# Substitutions in a nanobody against an ABM domain-containing protein

The target is an ABM domain-containing protein.

Target sequence: MITEIAQIEVKPGSEKDFEAAVAKAESIFKRCKGWKSFELHRSIEKPSRYRLHIKWETLENHTVDFRESSNFQEWRALVGPHFASPPEVEHTNTVASF

Starting nanobody, numbered sequentially: QLQLQESGPGLVKPSETLSLTCTVSGGSISSYNIYWGWIRQPPGKGLEWIGHINDYLITSYNPSLENRVTISVDTSKNQFSLKLSSVTAADTAVYYCARSERYFGSSEKLLFDYRGQGTLVTVSS

Predicted complex (target, then binder):
Amino acid sequence: MITEIAQIEVKPGSEKDFEAAVAKAESIFKRCKGWKSFELHRSIEKPSRYRLHIKWETLENHTVDFRESSNFQEWRALVGPHFASPPEVEHTNTVASF
Amino acid sequence: QLQLQESGPGLVKPSETLSLTCTVSGGSISSYNIYWGWIRQPPGKGLEWIGHINDYLITSYNPSLENRVTISVDTSKNQFSLKLSSVTAADTAVYYCARSERYFGSSEKLLFDYRGQGTLVTVSS
């Protein structure tokens, strides 16, 4: 299991609409192979900045299975209009937990 | 191995639309952190950035061309395309499709890490 971390800059003024669009995405991710959990975090210091924390069973579940699917196209259509700039993505392993 | 291949007509009449397609193989057009771009080289001149598009379909265009340029993606064919409208003889160039990784602090995307072989497009009556 890995965590996808995506940093998103939302167009100023589009924050409420972006959050509403993300709320509609549950059914998309429930169809995704290897999807485990989804959290959207909003920056306290920079209110137009968000981070996605998505847990996938494998890296390829995100980078191949999701990215090459119609599910990605649906997700993109929902949220893409709200982005000020392209998201920046990395993937992490959990190496400590308390 | 990632490969980019340009295709499209080599001859376009003045005032018409130049249309090119780039086929991506050995990688996905939907890859994260990637820009897909078009650059060109007019005869006897340096490279000129035309524009790029990312995985979320956000476009950025050279301000000198932005009125005439459209870049789009066809995910099902793993392709992206260029349309340049109202062409003149000044648009005669070798056109390249290209890929760049995203990086912070720059709007300039001329630092492409992969590039096609290029295709000559001539604008002539």

All structures and effects come from comparing predicted complexes, and none is measured.

## Round 1: S30G and Y32Q

Both substitutions lie in the binder's CDR1. S30 hydrogen-bonds to target R67 and rests against it and F72, while binder Y32 lies across target T63, V89 and H91.

Computed binding goes down sharply, and the starting design remains the reference. No reliable placement of the variant emerges. Lost aromatic packing or a looser loop with glycine could be responsible.

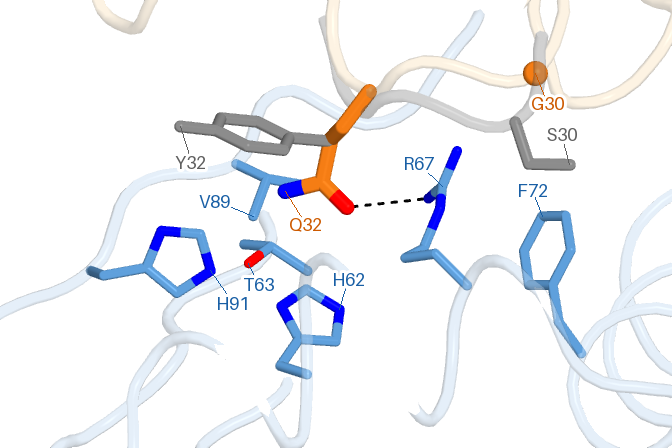
S30G and Y32Q (old side chains gray, new ones orange) beside target T63, R67, F72, V89 and H91 (blue). Dashes in these pictures mark polar contacts in a single prediction; only those that persist from model to model count as bonds in the text.

## Round 2: S31T and D55I

S31 in CDR1 only grazes target R67. D55 in CDR2 forms a salt bridge with that arginine and, through its backbone, a hydrogen bond to target R76.

The calculation strongly disfavors the pair and leaves the binding mode uncertain. Isoleucine cannot pair with arginine's charge, which makes D55I the likelier cause, although its effect is not isolated.

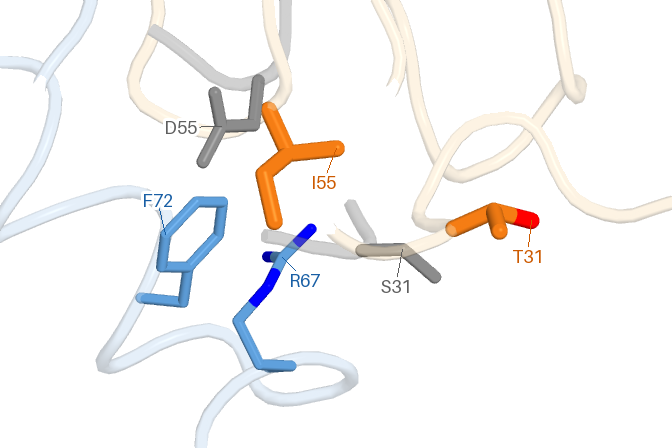
S31T and D55I with target R67 and F72.

## Round 3: N33R and S100A

N33 in CDR1 touches target V89 and hydrogen-bonds to its backbone. S100 in CDR3 has no consistent partner on the target.

Computed binding goes down. Binder R33 merely brushes V89, and A100 likewise makes no lasting contact. Nearby, binder Y32 gains contact with target R67, while the binder S30 backbone loses its bond to it. Arginine may be too long to meet the target strand as asparagine does.

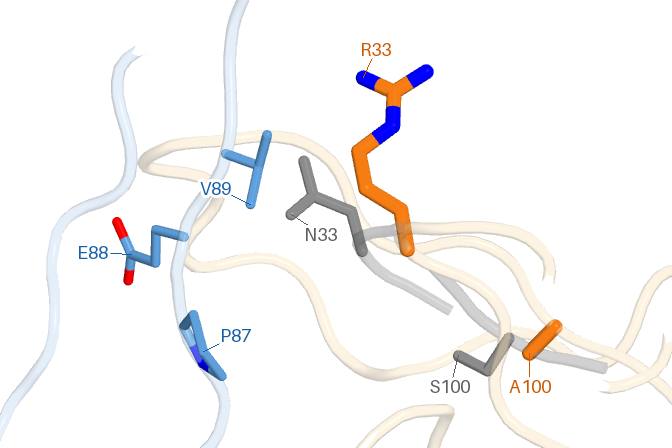
N33R and S100A with target P87, E88 and V89.

## Round 4: N54S and I58L

In CDR2, N54 sits against target P86, and I58 covers target F83, S85 and P86.

Computed binding goes up, and both substitutions enter the reference. Binder S54 still meets P86, and L58 touches S85 and P86. With no partner gained, the contacts do not explain the improvement. A smaller residue and a differently branched one may simply fit more easily around the proline.

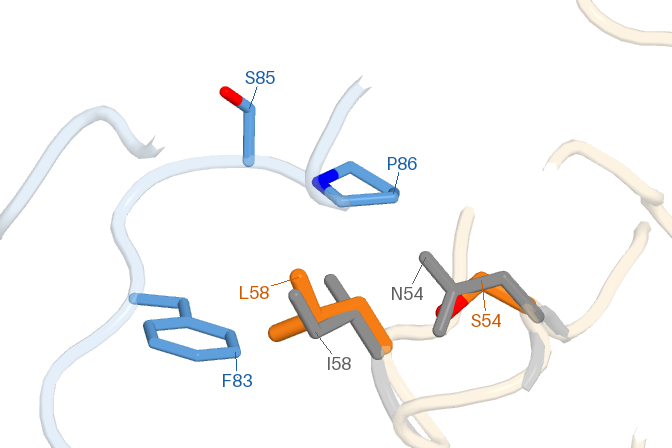
N54S and I58L with target F83, S85 and P86.

## Round 5: D55I and L58Y

Both positions are in CDR2, where D55 engages target R67 and R76, and L58 rests on target S85 and P86.

This combination is strongly disfavored by the calculation, which finds no dependable arrangement for the complex. D55I is shared with round 2, again suggesting that the salt bridge matters, though the bulky tyrosine may contribute.

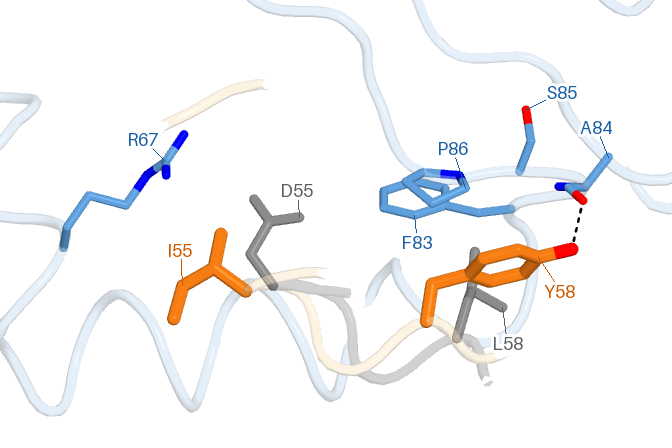
D55I and L58Y with target R67, F83, S85 and P86.

## Round 6: S30N

S30 in CDR1 contacts target R67 and F72. It makes two hydrogen bonds with R67, one using its own backbone and one the target's.

The calculation favors this substitution, which joins the reference. Binder N30 keeps the bond from its own backbone and the F72 contact, gives up the other R67 contacts, and hydrogen-bonds to target R76. The longer amide side chain probably helps by reaching this second arginine.

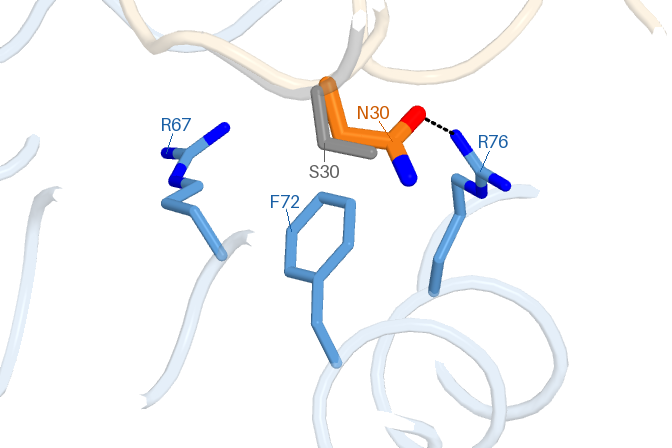
S30N with target R67, F72 and R76.

## Round 7: N30E and L58T

N30 in CDR1 links target R67, F72 and R76, while L58 in CDR2 lies against target S85 and P86.

Computed binding goes down steeply. Binder E30 retains the R67 and F72 contacts and forms a salt bridge with R76, but T58 hardly reaches P86. Binder framework residue T75 also loses target Q73 and R76. These losses apparently outweigh the new charge pair.

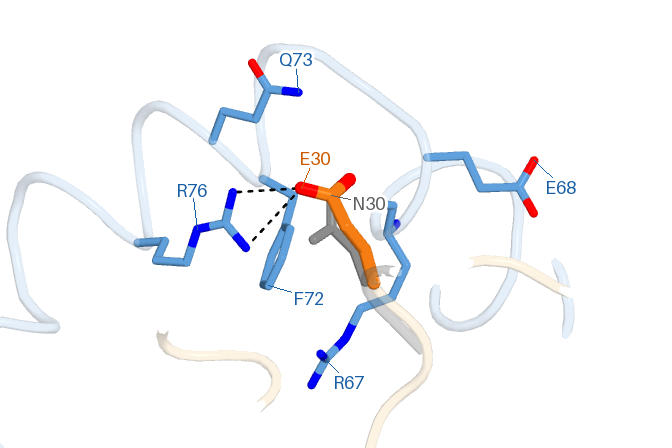
N30E with target R67, F72, Q73 and R76.

## Round 8: Y35W

Y35 in CDR1 leans on target P86, a common pairing of an aromatic ring with proline.

With tryptophan, computed binding goes down. W35 still touches P86, but binder N33 lets go of target V89, and binder N30 loses its backbone bond to target R67. The larger ring seems to displace the rest of CDR1, and a new contact between binder Y32 and R67 does not compensate.

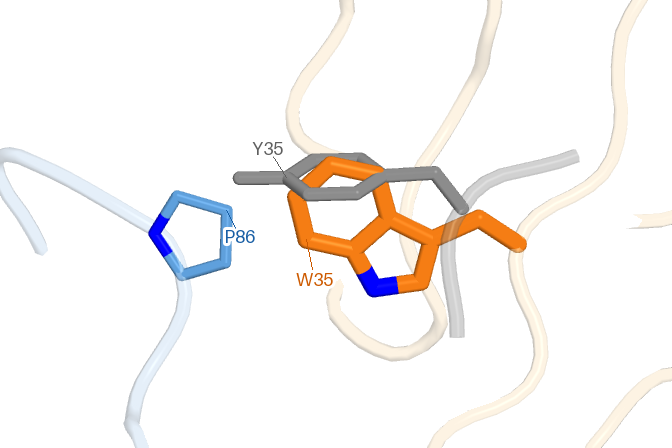
Y35W with target P86.

## Round 9: N30Q and S31N

In CDR1, N30 bonds to target R67 and R76 and touches F72. Its neighbor S31 skims R67.

The pair is disfavored by the calculation. Binder Q30 keeps the R67 and F72 contacts and adds hydrogen bonds to the R67 backbone and target Q73, but misses R76. Binder N31 stays peripheral. The bond to R76 may be worth more than those replacing it.

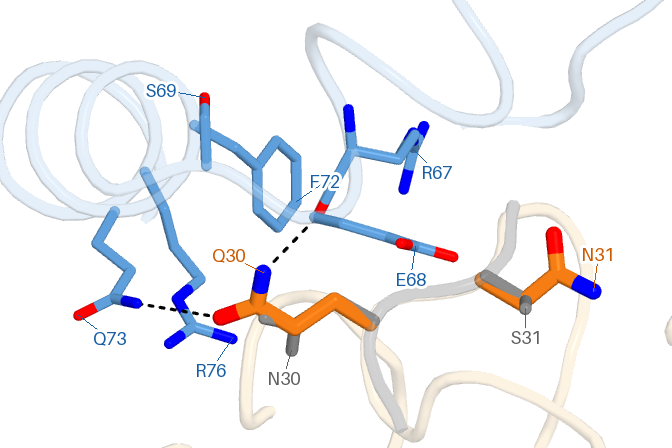
N30Q and S31N with target R67, F72, Q73 and R76.

## Round 10: N30V and Y56M

N30 in CDR1 contacts target R67, F72 and R76. Y56 in CDR2 nestles among target F72, W75, R76, F83 and P87 and hydrogen-bonds to W75.

Computed binding goes down by a wide margin. Binder V30 keeps only its backbone bond to R67, and M56 loses W75 and P87. Binder Y32 shifts from target H91 toward H62 and R67, while binder S28 and D55 lose target E68 and R76, respectively. Removing polar groups and an aromatic ring together probably unsettles both loops.

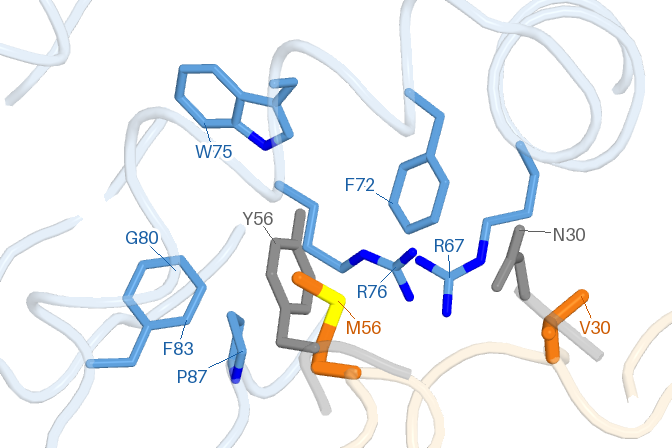
N30V and Y56M with target R67, F72, W75, R76, F83 and P87.

## Round 11: S28H and R102K

S28 in CDR1 touches target E68. R102 in CDR3 rests on target P86 and hydrogen-bonds to the backbone of P87.

Computed binding goes up, and the pair is carried into the reference. Binder H28 stays against E68, whereas K102 trades both prolines for a salt bridge with target E88. The charge pair is a plausible source of the gain, but histidine's larger surface could also contribute.

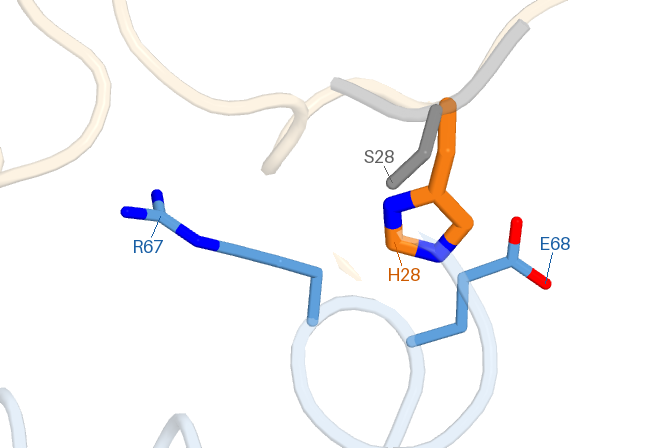
S28H with target R67 and E68.

## Round 12: L57Y and L58Y

In CDR2, L57 lies along target R76. In the current reference, binder L58 contacts target F83 as well as S85 and P86.

The calculation strongly disfavors the two tyrosines. Binder Y57 keeps its packing and adds a hydrogen bond to R76, while Y58 loses F83. Such modest changes hardly explain so large a drop. L58Y also appears in round 5, so the ring may be too bulky for this site.

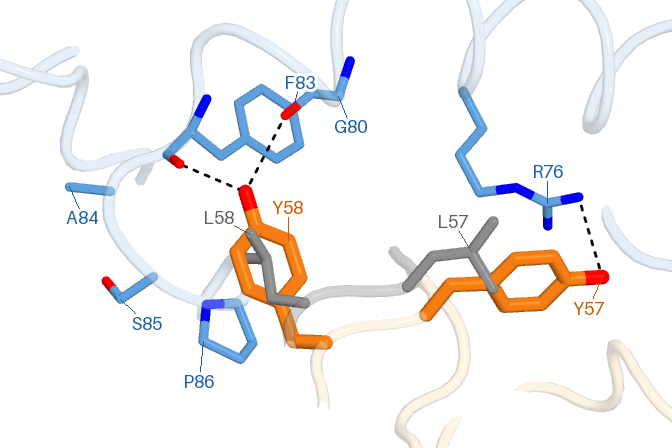
L57Y and L58Y with target R76, F83, S85 and P86.

## Round 13: Y56N

This round changes only Y56, the CDR2 residue that bonds to target W75 and also touches F72, R76, F83 and P87.

Computed binding goes down. Binder N56 reaches just F83 and P87, losing all three helical partners. This largely aromatic site appears to need a broad ring that can span it.

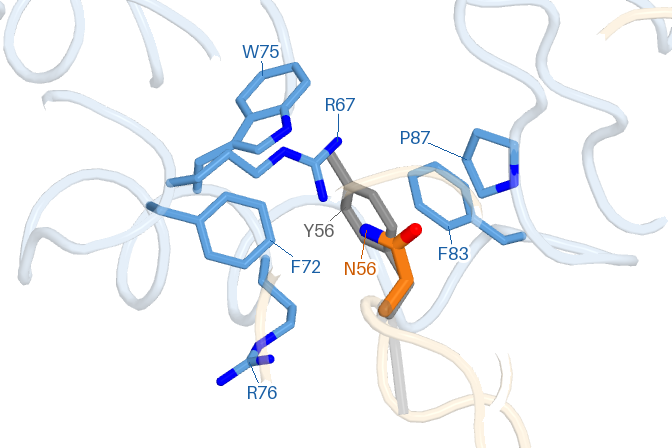
Y56N with target F72, W75, R76, F83 and P87.

## Round 14: N30M and G105N

N30 in CDR1 hydrogen-bonds to target R67 and R76 beside F72. The backbone of G105 in CDR3 bonds to target E88.

Together these substitutions are heavily disfavored by the calculation. Binder M30 retains only F72, and N105 has no stable contact. Binder N33 and T75 also part from target V89 and Q73, respectively. Methionine cannot replace the amide's hydrogen bonding, and CDR3 may need glycine's flexibility to present its backbone.

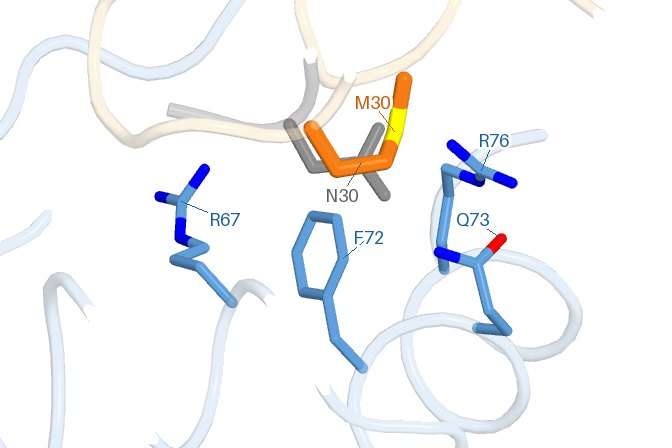
N30M with target R67, F72, Q73 and R76.

## Round 15: Y56E and S106N

Y56 in CDR2 fills the site around target F72, W75 and F83, whereas S106 in CDR3 makes only glancing contact with target E88.

Computed binding goes far down, and the nanobody cannot be placed with confidence. Burying a carboxylate among aromatic rings is probably costly even with target R76 nearby, though S106N may share the blame.

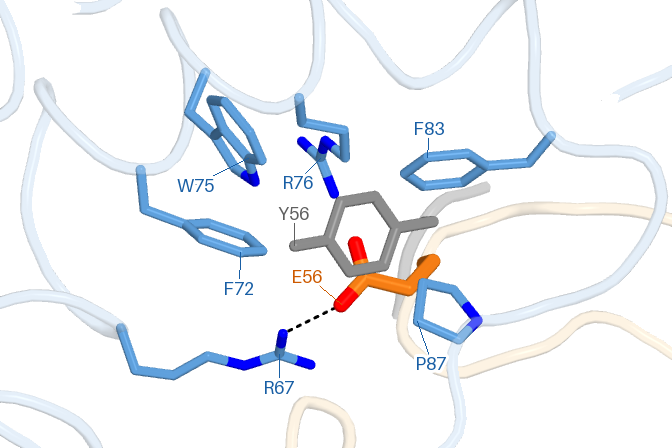
Y56E with target F72, W75, R76, F83 and P87.

## Round 16: N30S and N33R

N30, which contacts target R67, F72 and R76, returns to the starting serine. N33, also in CDR1, holds target V89.

The calculation disfavors the variant. Binder S30 touches F72 and bonds to target Q73 instead of the arginines, while binder R33 leaves V89 and just grazes R67. Binder Y32 and T75 gain contacts with target H62 and Q73, but binder K102 loses its salt bridge and F104 loses target Q7. As in round 3, arginine likely disrupts the fit along the strand.

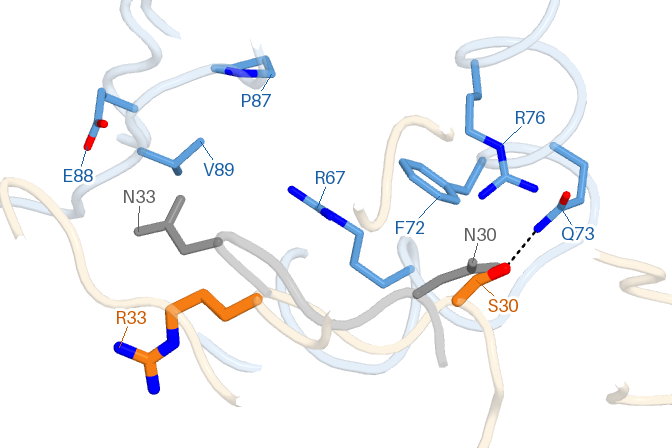
N30S and N33R with target R67, F72, Q73, R76, E88 and V89.

## S28H, S30N, N54S, I58L and R102K combined

The best design carries the substitutions from rounds 4, 6 and 11, and its computed binding is far above that of the start.

Final sequence: QLQLQESGPGLVKPSETLSLTCTVSGGHINSYNIYWGWIRQPPGKGLEWIGHISDYLLTSYNPSLENRVTISVDTSKNQFSLKLSSVTAADTAVYYCARSEKYFGSSEKLLFDYRGQGTLVTVSS

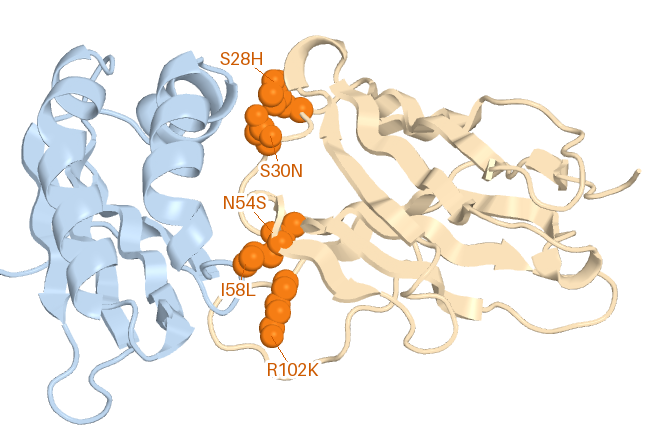
The whole final complex, with the target pale blue, the binder pale orange and the substituted side chains as orange spheres.

Around the target's helices, the predictions favor tyrosine at binder position 56 to fill the aromatic site, aspartate at 55 to pair with target R67, and asparagine at 30 to link target R67 and R76. Binder H28, L57 and T75 add supporting contacts.

Along target residues 83 to 91, the favored binder surrounds target P86 with a small S54, an aliphatic L58 and an aromatic Y35. Binder Y32, N33 and F104 meet target V89, while binder K102 and the G105 backbone engage target E88. Several of these preferences rest on paired substitutions or on contacts alone.

The predictions argue against enlarging binder position 35 to tryptophan or removing the ring at 56. Less directly, they discourage losing the charge at 55, arginine at 33, tyrosine at 58 and nonpolar residues at 30. A new hydrogen bond or salt bridge is not expected to help reliably when existing contacts are lost alongside it.